# A minibinder for a Clostridioides difficile AraC/XylS-type protein

The target is the HTH araC/xylS-type domain-containing protein from Clostridioides difficile.

Target sequence: MIFLEEWGDAMNIINKIFWQEDRIGMITNNLEADTHSHCMLQMFLGIEENIEIIVNEKLVKCNCIVVDKNISHSFSARKKVYYSAIIEPTSIYAEQLTSKMSDFGYWICDNDGLEKLRQQGTFLIYNSSKEQYLRFMEMLNNYLNIPITLKNYDDRITELLNLLRTCNCDNHTISSFADKVSLSASRLSHLFK

Starting binder: MTADLEPGQEVEINLPASPDASEDFSFDFKDLDGNTLTIEGSHVRLSDDPDGPRLRRVRITRR

All structures and outcomes here are computed by a structural model, so they are plausible predictions that no measurement has verified.

## The second strand and nearby positions

Variant 1. Binder L15, in the second strand, lies against target Q20 and E21, while binder P53, in a loop, touches target L188 and S189. What does L15A+P53L do?

Result: Computed binding goes down, and the starting design remains the incumbent, the best so far. The new leucine adds target F192, but the alanine keeps only target E21. Lost packing at position 15 may outweigh the gain, though this pair cannot separate the effects.

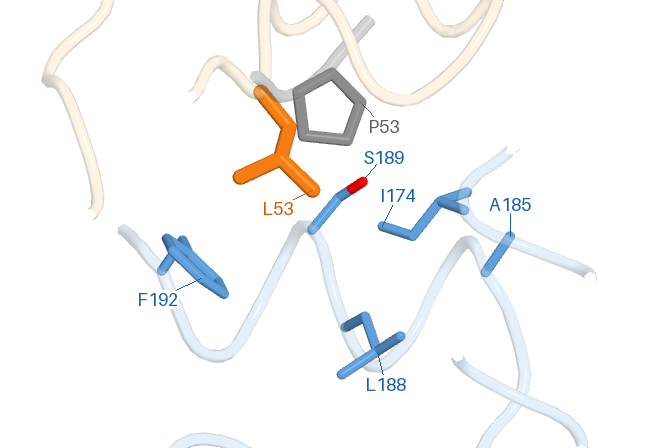
P53L, with the old side chain gray, the new one orange, and target I174, A185, L188, S189 and F192 blue. These views use one predicted model apiece and draw its polar contacts as dashes; the description keeps to bonds found in a majority of the models.

Variant 2. Binder P16, also in the second strand, rests against target Y153, L161 and F192. How does P16L fare?

Result: The design is far more likely to bind, by the model, and becomes the incumbent. The leucine contacts target I157 and F192 and forms a backbone-to-backbone hydrogen bond with target E21. Binder L15 now also reaches target D22, R23 and I24. Proline has no amide hydrogen to donate, so replacing it probably lets the strand pair with the target while keeping a hydrophobic side chain.

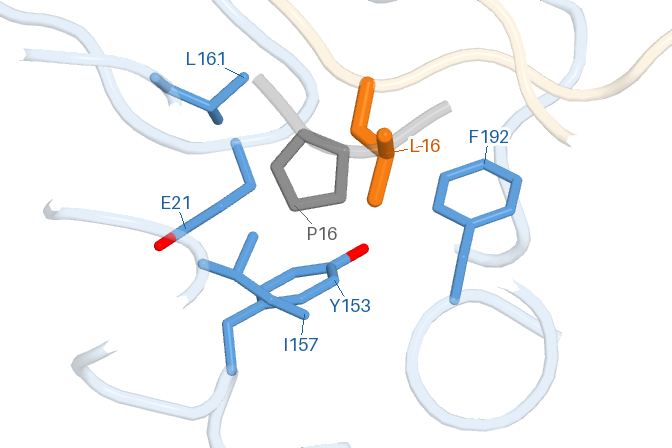
P16L among target E21, Y153, I157, L161 and F192.

Variant 3. Earlier in that strand, binder E12 only grazes target R165 and C167. What follows from E12I?

Result: Computed binding goes up, and E12I joins P16L in the incumbent. The isoleucine lies against target R165, and its backbone hydrogen-bonds to that residue. A beta-branched side chain favors strand geometry, which may be worth more here than a poorly engaged charge.

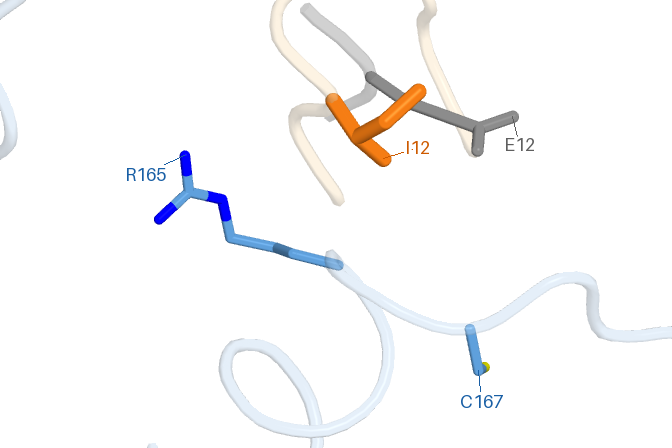
E12I beside target R165 and C167.

Variant 4. Binder L15 now spans target E21 through I24. Binder R56, in the fifth strand, touches target M40 and forms a salt bridge with target E88. What is the effect of L15R+R56Q?

Result: The pair is predicted to be severely damaging and is dropped. The new arginine still touches target I24 and hydrogen-bonds to the backbones of target Q20 and R23. The glutamine retains only a hydrogen bond to target E88. Placing a charge in a packed site, losing the salt bridge, or both could be responsible.

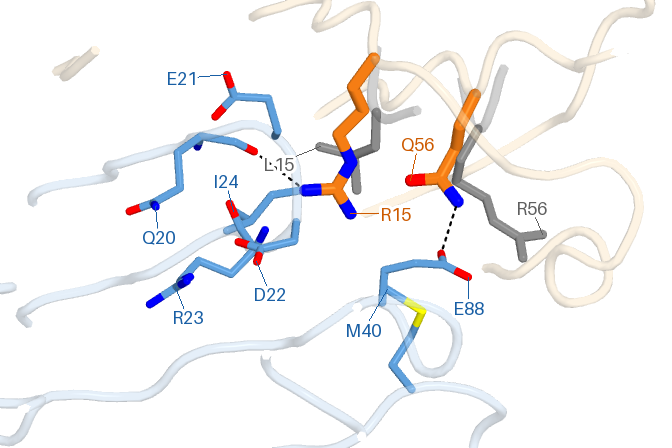
L15R+R56Q with target Q20 through I24, M40 and E88.

Variant 5. Binder I13, in the second strand, sits against target W19 and I24. What happens with I13F?

Result: This design is less likely to bind, by the model, so the incumbent stays. The ring keeps both contacts and adds target I17, but distant contacts disappear, including a hydrogen bond from binder D49 to target S189. The extra bulk may disturb how the binder sits.

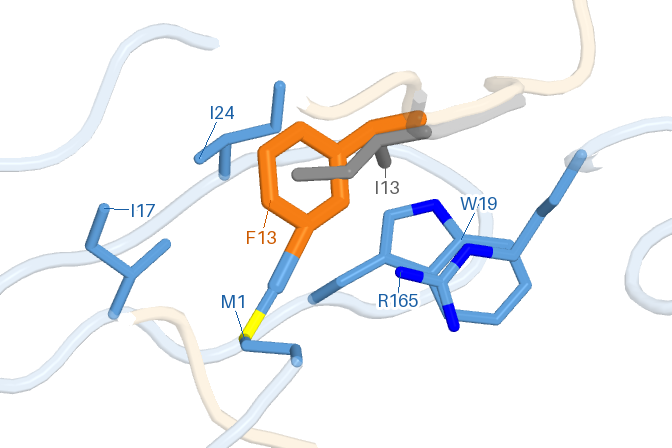
I13F near target I17, W19, I24 and R165.

## The third strand, its preceding loop and neighboring strands

Variant 6. Binder I13 meets target W19 and I24, and binder F27, in the third strand, leans on target H36 and H38. How does I13P+F27E compare with the incumbent?

Result: Computed binding falls sharply, and neither substitution is kept. The proline retains both partners and the glutamate hydrogen-bonds to both histidines, but binder I12 and N14 lose hydrogen bonds to the target. Proline may distort the second strand, and glutamate may be a poor replacement for an aromatic surface. Their shares are unknown.

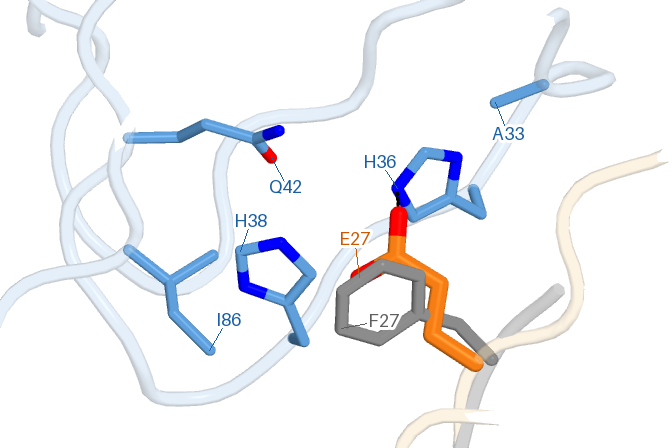
F27E with target A33, H36, H38, Q42 and I86.

Variant 7. Binder E23, in the loop before the third strand, contacts target C39. What does E23F bring?

Result: It is predicted to be highly damaging and is discarded. The phenylalanine hardly reaches target C39, so a large hydrophobic group may be left exposed where glutamate was easily solvated. The local contacts do little to explain the size of the drop.

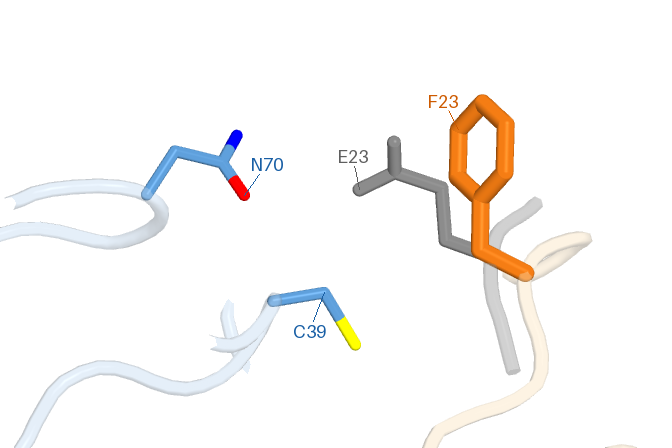
E23F near target C39 and N70.

Variant 8. In the fifth strand, binder R56 touches target M40 and pairs with the charge of target E88, while binder R62 contacts target W7. How does R56W+R62K fare?

Result: The design is much less likely to bind, by the model, and the incumbent stands. The tryptophan touches target C39 and hydrogen-bonds to target E88, and the lysine finds no lasting partner. As in variant 4, a large drop accompanies loss of the salt bridge. This suggests that the charge matters, although neither variant isolates it.

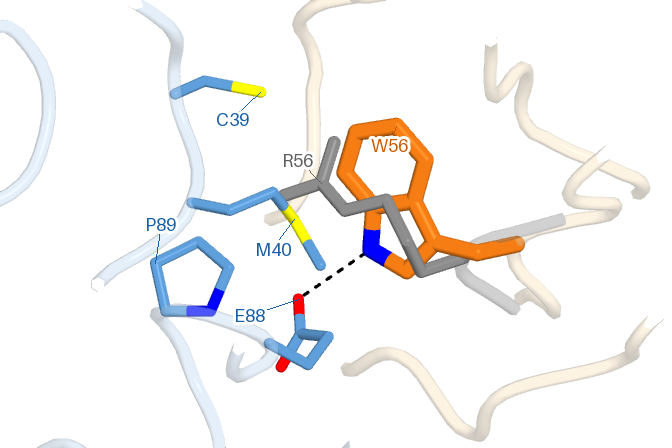
R56W with target C39, M40, E88 and P89.

## The second and fourth strands

Variant 9. Binder L15 covers target E21, D22, R23 and I24. What does L15A do alone?

Result: Computed binding goes down steeply, so leucine stays. The alanine merely brushes target E21, the binder shifts position, and binder I12 and N14 lose hydrogen bonds to the target. Leucine's bulk probably holds this strand in place, which also fits variant 1.

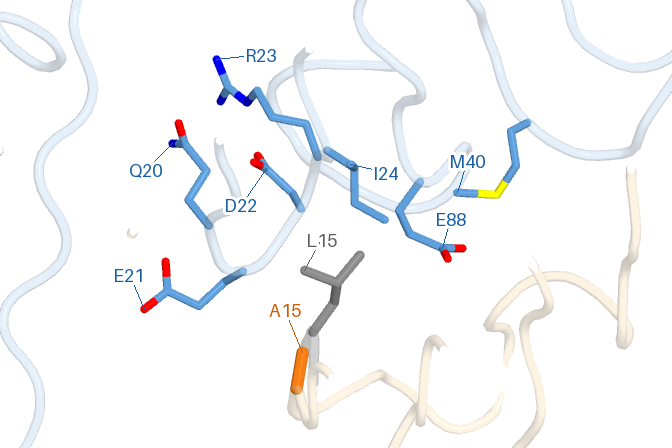
L15A with target Q20 through I24, M40 and E88.

Variant 10. Binder R45, in the fourth strand, hydrogen-bonds through its backbone to target N171. What comes of R45Y?

Result: The substitution is predicted to be damaging and is not carried forward. The hydrogen bond disappears, and the tyrosine makes only glancing contact with target H172. Changing a side chain can apparently cost a backbone interaction, perhaps by nudging the strand.

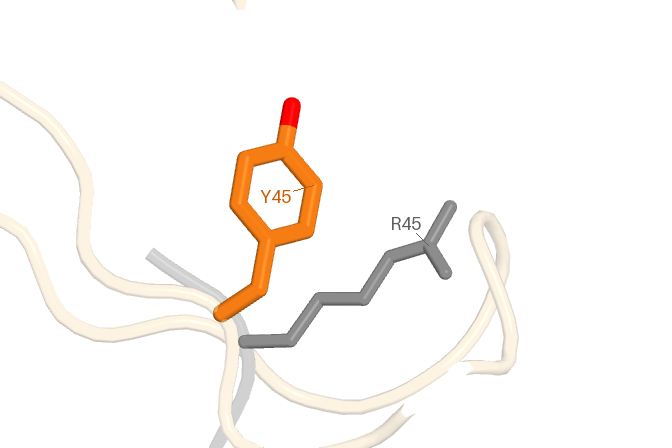
R45Y, with no target residue near enough to be drawn.

## The terminal strands

Variant 11. Binder T2, in the first strand, touches target L4, and binder R62, in the fifth, touches target W7. What is the effect of T2S+R62Y?

Result: The pair is predicted to be advantageous, and both substitutions enter the incumbent. The serine contacts target F18 and hydrogen-bonds to the backbone of target S128, while the tyrosine hydrogen-bonds to target N15. Binder D4 gains a salt bridge with target K16, and binder L5 pairs its backbone with that of target N15. The first strand seems better seated, though neither substitution can be credited alone.

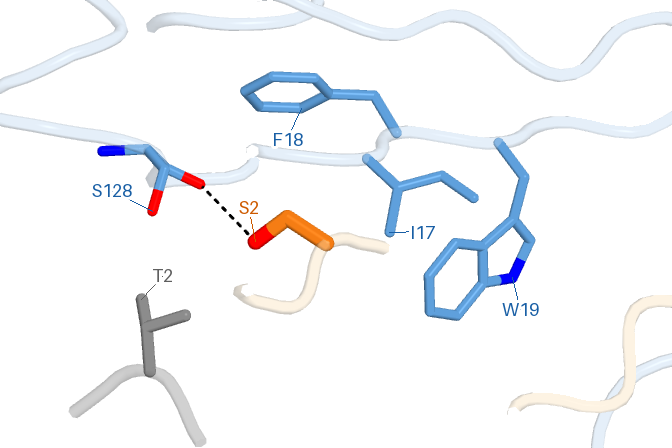
T2S near target I17, F18, W19 and S128, with the old binder laid onto the new pose.

## The loops, with the second and fourth strands

Variant 12. Binder N14, in the second strand, touches target L161 and hydrogen-bonds to its backbone. Binder G52, in a loop, has no stable target contact. What does N14F+G52A do?

Result: Computed binding is about unchanged, and the incumbent stays. The phenylalanine lies against target L164 and R165, and the alanine skims target A185 and S189. Binder I12 loses its hold on target R165, so gains and losses may cancel.

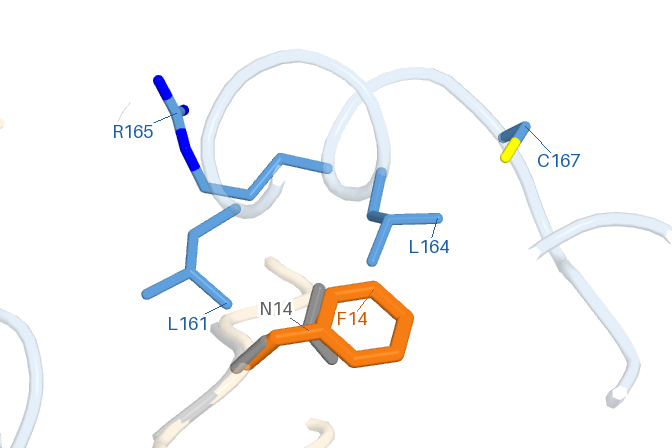
N14F with target L161, L164, R165 and C167.

Variant 13. Binder I13 still rests on target W19 and I24. How does I13V fare?

Result: It is predicted to be tolerated, with no clear gain, so isoleucine is retained. Valine keeps both contacts. Taken with I13F, this suggests that a compact, beta-branched side chain is enough here.

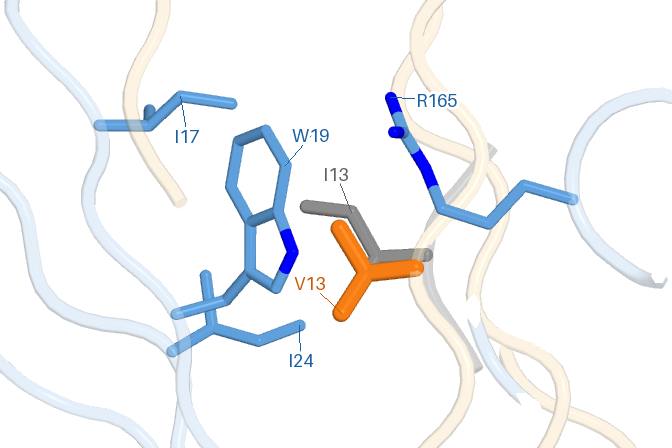
I13V near target I17, W19, I24 and R165.

Variant 14. Binder D20, in a loop, has only marginal contact with target T90. What happens with D20A?

Result: The design is about as likely to bind, by the model, and does not replace the incumbent. Alanine's contact with target T90 is just as faint, so this side chain probably contributes little.

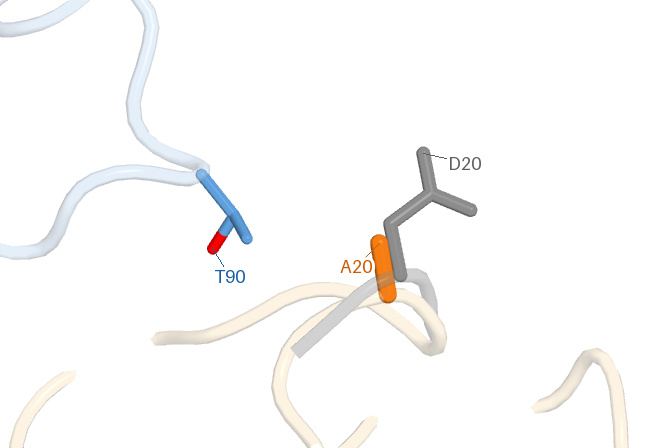
D20A beside target T90.

Variant 15. Binder N14 engages target L161, while binder V44, in the fourth strand, scarcely reaches target C169 and I174. What follows from N14F+V44I?

Result: Computed binding holds roughly level, and the pair is not adopted. The phenylalanine again meets target L164 and R165, and the isoleucine reaches target F177. Binder R57 loses hydrogen bonds to the backbones of target L164 and R165, so the new packing may simply replace existing interactions.

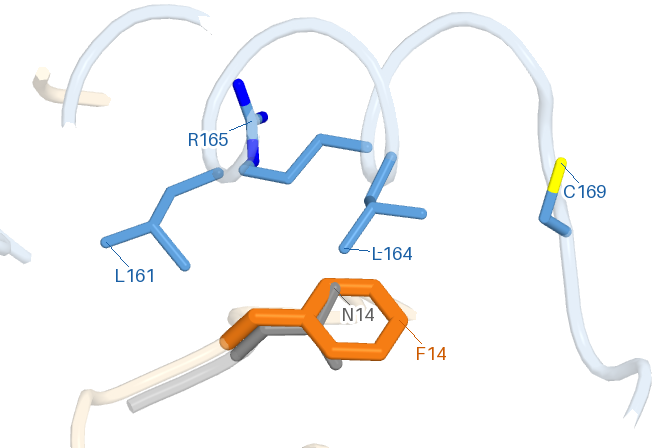
N14F with target L161, L164, R165 and C169.

## The whole interface

The best design is variant 11, which carries T2S+E12I+P16L+R62Y. By the model, it is far more likely to bind than the starting design, and its interface is predicted with confidence.

Final binder: MSADLEPGQEVIINLLASPDASEDFSFDFKDLDGNTLTIEGSHVRLSDDPDGPRLRRVRITYR

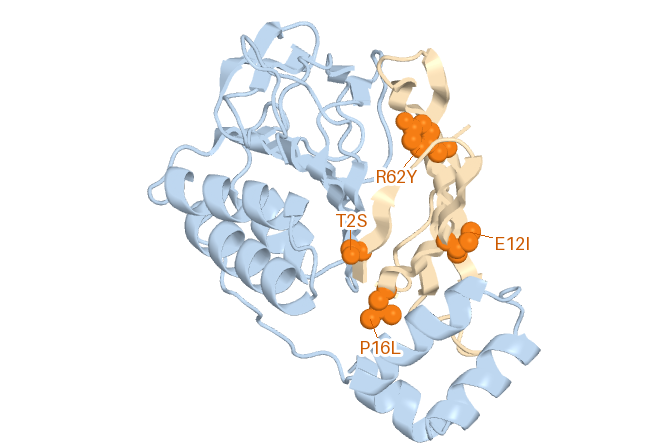
The final complex, with the target pale blue, the binder pale orange and the side chains that differ from the start as orange spheres.

The predictions favor a binder that pairs its backbone with the target's and supports that pairing with hydrophobic side chains. In the binder's second strand, this means isoleucine at 12 against target R165, isoleucine or valine at 13 against target W19 and I24, and leucine at 15 across target E21 through I24. Leucine at 16 completes the stretch by bonding to the backbone of target E21.

The binder's first strand pairs with target N15, I17 and W19, with serine at binder position 2 and tyrosine at 62 favored together. Binder F25, F27 and F29 cover a surface that includes target M26, H38, M40 and I86, although only F27 is varied, and never alone. The predictions also favor keeping binder E23, R45 and probably the positive charge of R56 opposite target E88. Binder positions 14, 20, 44 and 52 appear permissive for the substitutions tried.

They argue against proline at binder position 16, alanine at 15, and the aromatic replacements tried at 13, 23 and 45. Less certainly, because the evidence comes from pairs, they also disfavor proline at 13, arginine at 15 and glutamate at 27.